The target is an EthD family reductase from Bacteroidota.

Target sequence: MIKVTILYPNGEGKTFDMDYYATKHIPMVKRLFGDDMKGATIDKGVAGGAPGAPVPYLAIGTLYFENIAAFQNGMKTYAQEIRADIPKFTNITPVVQISEVVE

Starting nanobody, numbered sequentially along the chain: EVQLVESGGGLVQAGGSLRLSCAASGFTLSGIVVTWYRQAPGKEREWVAAISGSGRTYYADSVKGRFTISRDNSKNTVYLQMNSLKPEDTAVYYCNVKFFPEWFSGTDYWGQGTQVTVSS

Computed backbone of the complex, before any changes:
């Protein structure tokens, strides 16, 4: 199981439209990948790890795939469409990590 | 060719008002995040306001209640209405959009800026 984590860093002037992300962007990504995507979650930042600390990320999207090939093959086809949608909901450059889910 | 052109700047007395325009050519502003920044001489560029594709607005604390960002899709333009201007609002004002031509990288597009000068 492969996990793709998309982190949207907090910062001055950084904005994130959660309604668009949850109702338009992620549903589009799910539709594009179809059965190759095994799941998705959407998280809104609530607090940092220390009292009074700002959230480090305004939003986190998580995508699940059977293996890295499922993700990479889908991105070969859909990356341009997915990337063209990002300006519609944020001015944040995301940080992306691909991880193996350890049981 | 992707271009942003700011206009509407000028000299105004404290307490006055100006309306800045950010017009786009070569692409459509509707539905995308547009952000205003400003830069005073000798200072770093400072965020001012943003409008999301859905029309949500965001403001820096220093301008909240005085500035209003808005969008007119029929003119492919975003506006910054600046009221109750103060000398510390003096700066070159830039609009910005960000596109993502490469994975893991955003590319900022800036206009040339429009000068706002607020006299005391």
């Amino acid at each position: 199981m492969i996990k793709v984590t998309i982190l949207y860093p907090n910062g001055e002037g950084k904005t994130f439209d959660m309604d668009y992300y949850a109702t338009k962007h992620i549903p589009m990504v799910k539709r594009l990948f179809g059965d190759d995507m095994k799941g998705a979650t959407i998280d809104k930042g609530v607090a940092g790890g220390a009292p009074g600390a700002p959230v480090p990320y305004l939003a986190i999207g998580t995508l699940y795939f059977e293996n890295i090939a499922a993700f990479q093959n889908g991105m070969k086809t859909y990356a341009q469409e997915i990337r063209a949608d990002i300006p519609k909901f944020t001015n944040i450059t995301p940080v992306v990590q691909i991880s193996e889910v350890v049981e | 060719e992707v271009q942003l052109v700011e206009s509407g700047g000028g000299l105004v007395q404290a307490g006055g008002s100006l309306r800045l325009s950010c017009a786009a050519s070569g692409f459509t502003l509707s539905g995308i995040v547009v952000t205003w920044y400003r830069q005073a001489p000798g200072k770093e560029r400072e965020w001012v306001a943003a409008i999301s594709g859905s029309g949500r607005t965001y403001y820096a604390d220093s301008v909240k209640g005085r500035f209003t960002i808005s969008r007119d899709n029929s003119k492919n333009t975003v506006y910054l209405q600046m009221n109750s201007l103060k000398p510390e609002d003096t700066a070159v004002y830039y609009c910005n959009v960000k596109f993502f031509p490469e994975w893991f990288s955003g590319t900022d597009y800036w206009g040339q800026g429009t000068q706002v000068t607020v006299s005391s």

All structures and binding effects described here are computed, and none has been measured.

In the first trial, G31F/Y58W/K98E, it seems from the prediction that the variant binds far less strongly than the running best, here the starting design. Originally, G31 in CDR1 grazes target P87 and K88, Y58 in CDR2 rests on target T15, and K98 in CDR3 lies against target N91. Glutamate might have relieved the like-charge pairing of K98 with target K14, but the variant has no reliable pose, so the damage cannot be traced.

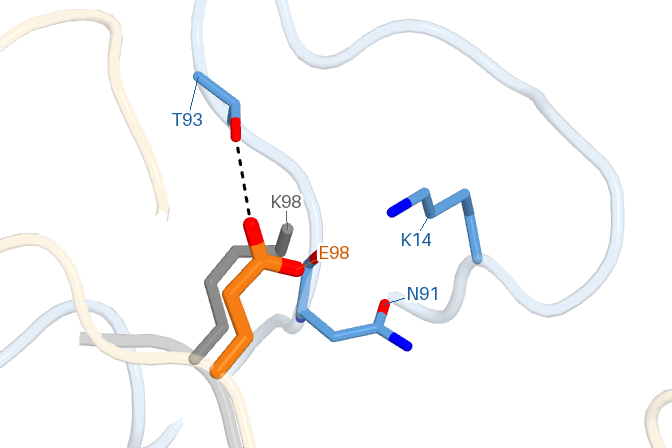
K98E with target K14, N91 and T93, the old side chain in gray, the new one in orange and target residues in blue. In every panel, a dashed line is a polar contact in that particular model; a bond that most other predictions lack is treated as absent in the text.

The F100Y/F104W variant's affinity is estimated to be close to that of the running best, which stays. In CDR3, Y100 keeps the backbone hydrogen bond to target R83 and the packing on I86 and P87, and adds a hydrogen bond to the target's I92 backbone. F104 touches only target V96, whereas the larger tryptophan also reaches M75, I82, I86 and P94. Binder W103 loses target M75, which may offset these gains.

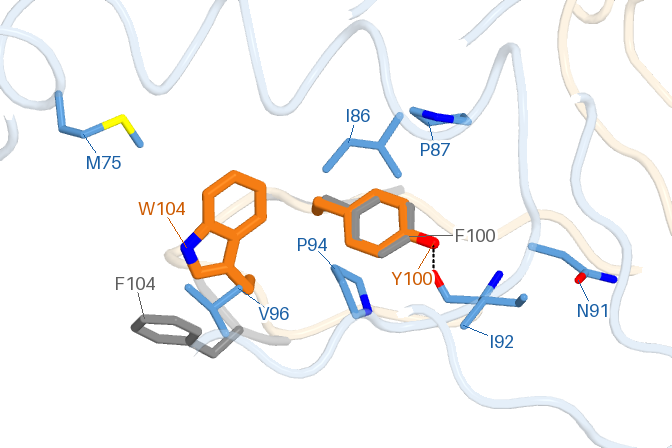
F100Y/F104W with target M75, I86, P87, N91, I92, P94 and V96.

F99V is expected to leave binding about unchanged and is not kept. F99 in CDR3 packs against target P87, which the shorter valine only brushes. A salt bridge also appears between binder R56 and target D19, so either the ring contributes little or the new bridge compensates.

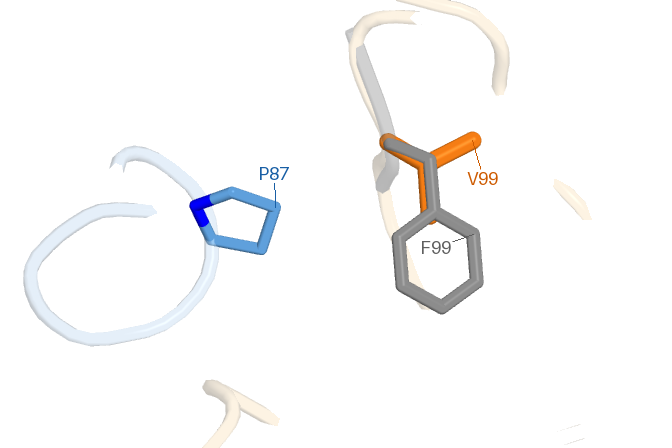
F99V with target P87.

K98A/F99S/F104Y is predicted to underperform the running best by a wide margin. A98 still touches target N91 and Y104 still touches target V96, but the small, polar S99 lets go of target P87. Removing nonpolar surface at both 98 and 99 may leave the loop poorly supported, though the trial isolates neither substitution.

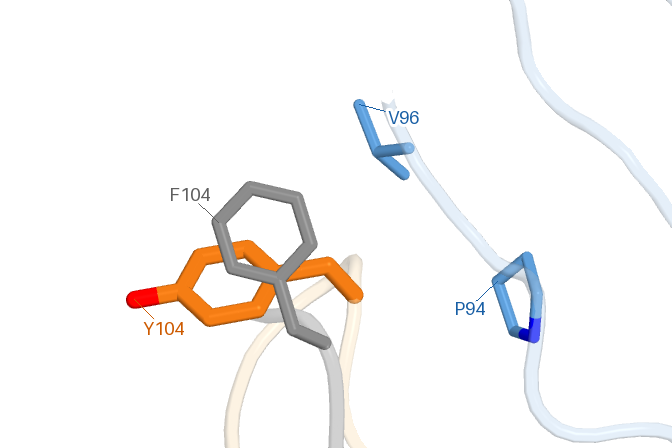
F104Y with target P94 and V96.

With S52N/S105E, modelled engagement of the target intensifies, and this variant becomes the running best. S52 in CDR2 hardly reaches target D17, while the longer asparagine hydrogen-bonds to it. Position 105 in CDR3 only skims target T93 before and after, and binder W103 gains a backbone hydrogen bond to target R83. An amide suits an aspartate partner, but the credit belongs to the pair of substitutions.

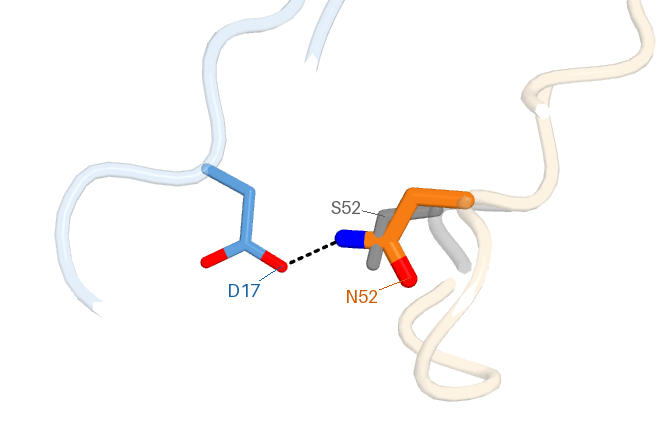
S52N with target D17.

For N52L/K98G/E102D, the computed verdict is a large loss. Leucine cannot make the hydrogen bond from N52 to target D17, glycine removes the side chain that meets target N91, and aspartate shortens a CDR3 residue at the fringe of target R83. No dependable pose emerges to show which of these matters.

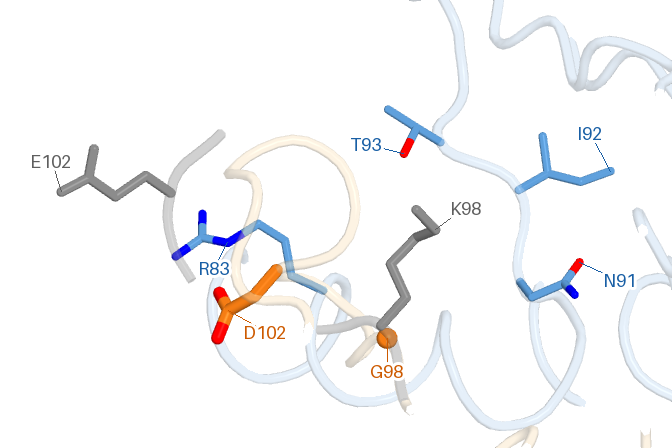
K98G/E102D, laid onto the earlier design's pose, with target R83, N91, I92 and T93.

The F99L/F100Y/F104W variant appears in the model to bind more strongly than the running best, and replaces it. L99 keeps the contact with target P87, and Y100 again adds a hydrogen bond to the target's I92 backbone. W104 retains target M75 and I86 and trades P94 and V96 for the helix residues I82 and R83. Binder K98 leaves target K14 and N91 to hydrogen-bond with T93, while W103 loses its bond to target R83. The two aromatic substitutions were neutral earlier, so the gain may depend on L99, on the N52/E105 background, or on both.

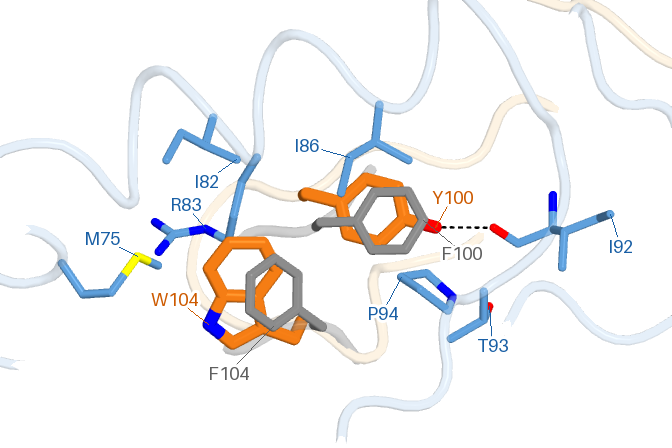
F100Y/F104W with target M75, I82, R83, I86, I92, T93 and P94.

The affinity of the I32P variant is estimated to be far below that of the running best. Both side chains pack on target P87, but binder T35 loses a hydrogen bond to target N91, and a renewed bond from N52 to target D17 does not make up the loss. Proline restricts the backbone and may distort CDR1 right beside V33, which pairs backbone to backbone with target P87.

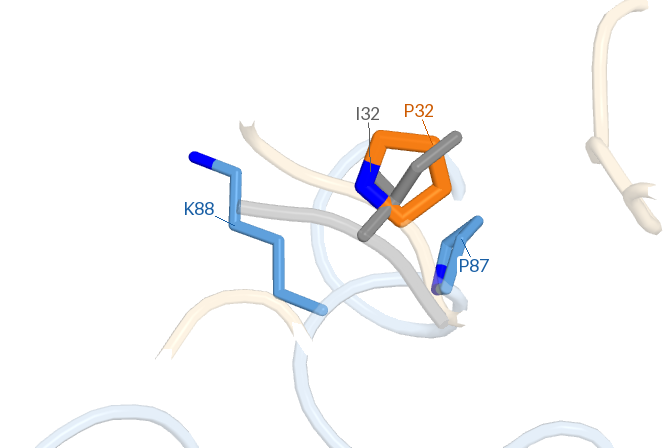
I32P with target P87 and K88.

A50N/L99I probably weakens binding, going by the prediction. A50 in CDR2 just grazes target T15, and asparagine adds hydrogen bonds to T15 and the target's G13 backbone. However, I99, branched closer to its backbone than leucine, loses steady contact with target P87, and W104 exchanges target R83 for V96. The new polar bonds may not repay the lost packing, or asparagine may fit poorly here.

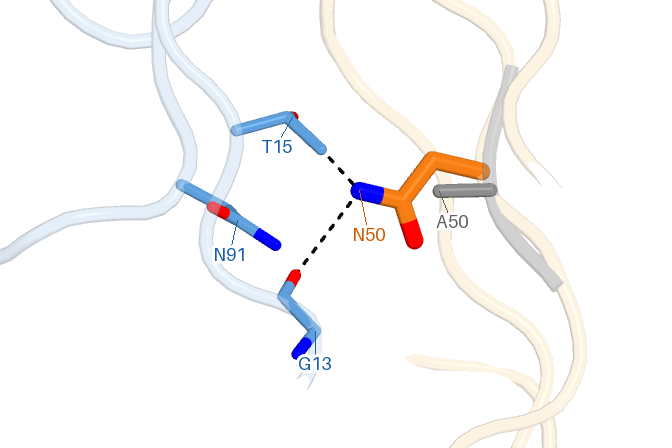
A50N with target G13, T15 and N91.

In the prediction, I32L/A50Y/S54N falls far short of the running best. Each new side chain gains contact: L32 reaches target K88 as well as P87, Y50 lies on target G13 and T15, and N54 in CDR2 hydrogen-bonds to target D17, which S54 only brushes. Yet binder T35 loses its bond to target N91, and Y58 comes off target T15. The new contacts seem to displace established ones.

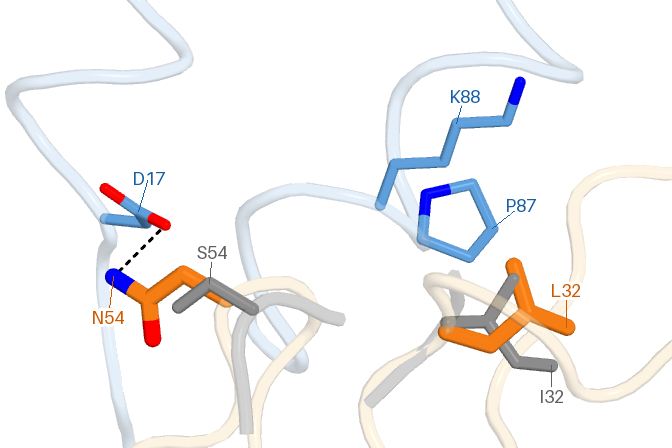
I32L/S54N with target D17, P87 and K88.

With R56D/L99I/Y100E, predicted engagement of the target wanes sharply, and the model finds no trustworthy pose. R56 in CDR2 has no steady partner in the running best, and L99 touches target P87. Y100 covers target R83, I86, P87 and P94, so replacing its ring with a charged group on this largely nonpolar surface is a plausible cause, though not an isolated one.

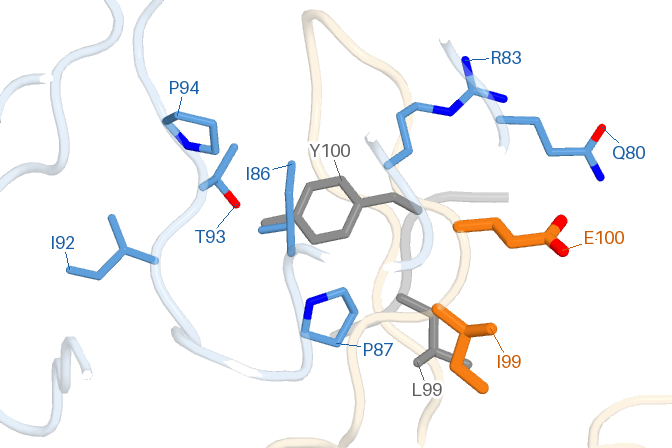
Y100E/L99I with target Q80, R83, I86, P87, I92, T93 and P94.

The computed verdict on W103T is a gain, and it becomes the running best. Both tryptophan and threonine make only glancing contact with target R83, so the contacts do not explain the result. Perhaps a large ring with little to pack against is a burden on CDR3 that a small polar residue relieves.

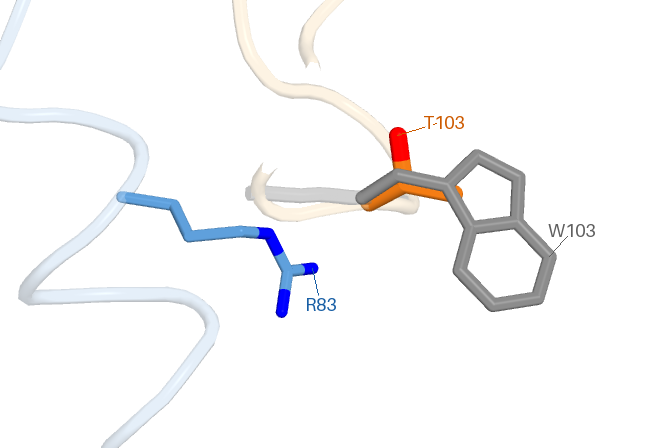
W103T with target R83.

It seems that the G53D/Y58R/P101L variant binds far less strongly than the running best in the model. G53 in CDR2 only skims target K88; aspartate reaches target Y20 but puts a negative charge near D17. R58 stays on target T15 and adds a hydrogen bond to the K14 backbone, and L101 preserves proline's backbone bond to target R83. Charge repulsion and a less rigid CDR3 are both possible causes.

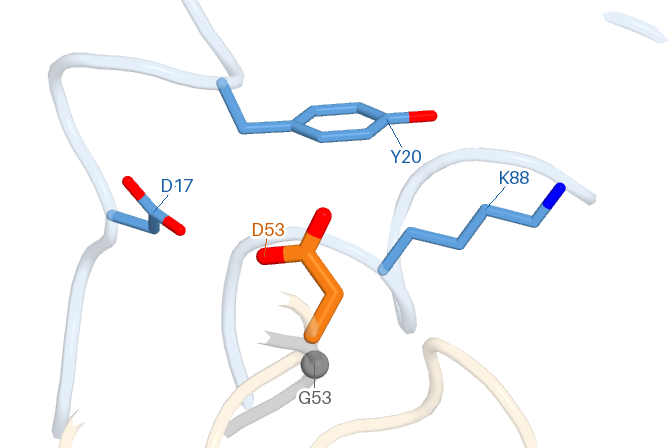
G53D with target D17, Y20 and K88.

N52T/W104Y is estimated to have lower affinity than the running best. Position 52 swaps a faint contact with target D17 for one with T15. Y104 retains target M75, I82, R83 and I86 but misses A79, which tryptophan now reaches. The smaller ring may cover the helix less well, though T52 could share the blame.

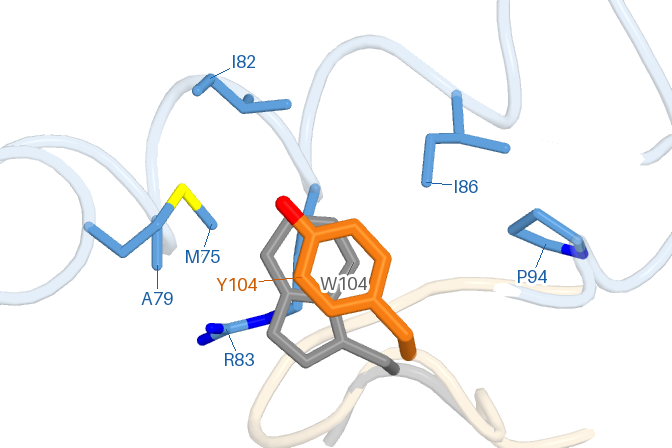
W104Y with target M75, A79, I82, R83, I86 and P94.

T103D/W104E is expected to weaken binding. D103, like threonine, stays at the edge of target R83. E104 keeps R83 but gives up target M75, A79, I82 and I86. Binder Y100 also loses its hydrogen bonds to target R83 and I92, and K98 its packing on target T93. Acidic groups near an arginine apparently cannot replace the ring's nonpolar packing, which may also steady the rest of CDR3.

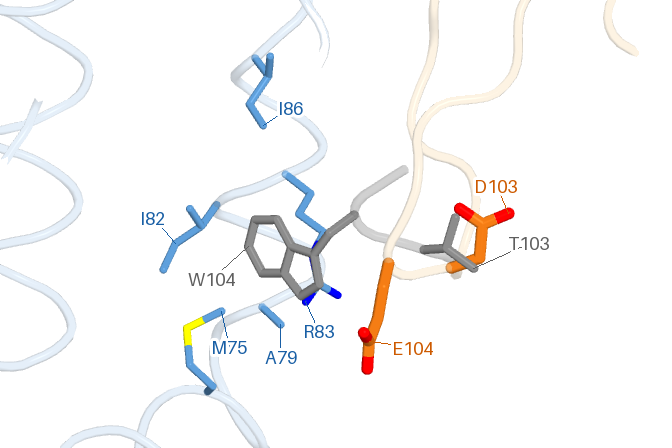
W104E/T103D with target M75, A79, I82, R83 and I86.

N52K/Y58L/K98L is predicted to trail the running best by a long way. K52 moves from the edge of target D17 onto T15, which L58 also touches in place of the tyrosine ring. L98 packs on target N91, I92 and T93 but cannot make lysine's hydrogen bond to T93. Every variant that replaces K98 fares much worse, which suggests the lysine matters, although it is never changed alone.

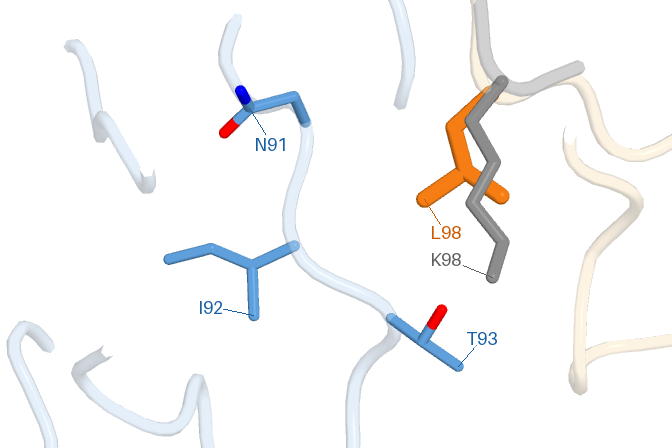
K98L with target N91, I92 and T93.

With A50Y, modelled engagement of the target wanes, and the running best stands. Tyrosine covers target G13 and T15, where alanine barely reaches T15, and binder V33 also picks up T15. Binder Y58 loses that same residue, as it did in the earlier trial containing A50Y. The ring seems to crowd out a better contact, and the loss in the trial containing A50N also fits a preference for a small residue.

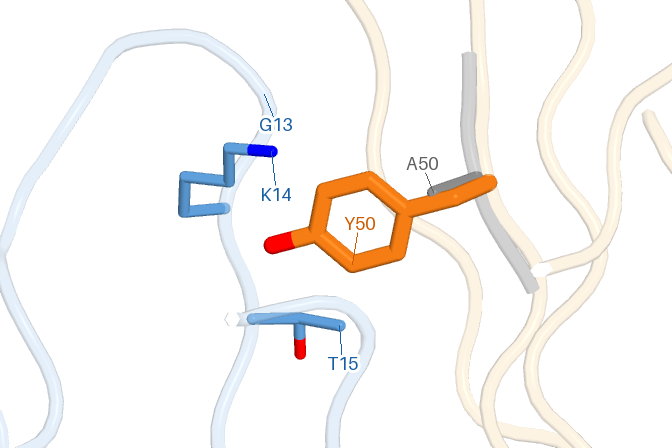
A50Y with target G13, K14 and T15.

The best design overall carries S52N/F99L/F100Y/W103T/F104W/S105E. It has a confidently modelled interface and is predicted to bind far better than the starting nanobody.

Final sequence: EVQLVESGGGLVQAGGSLRLSCAASGFTLSGIVVTWYRQAPGKEREWVAAINGSGRTYYADSVKGRFTISRDNSKNTVYLQMNSLKPEDTAVYYCNVKLYPETWEGTDYWGQGTQVTVSS

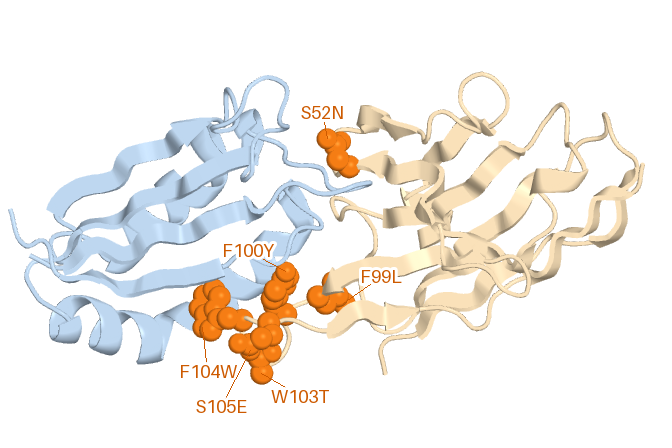
The whole final complex, with the target in pale blue, the binder in pale orange and side chains that differ from the start as orange spheres.

The predictions favor a binder whose CDR3 lays aromatic rings on the target's nonpolar helical surface. Tryptophan at 104 covers target M75, A79, I82, R83 and I86. Tyrosine at 100 packs around target I86, P87 and P94 and hydrogen-bonds to the I92 backbone, while the backbones of Y100 and P101 hold target R83. Position 99 does best as leucine against target P87, and 103 prefers threonine to tryptophan.

Around this core, the favored design keeps K98 bonded to target T93, T35 to target N91, and I32 and V33 against target P87. Binder W47 and Y58 rest on target G13 and T15, with a small residue at 50. N52 and E105 help as a pair, though the bond from N52 to target D17 comes and goes.

The predictions argue against proline at 32 and a bulky ring at 50. Less directly, since these substitutions come only in sets, they disfavor replacing K98, putting acids at 100 or 104, and placing an acid beside target D17. Added contacts are a poor guide when they displace existing ones.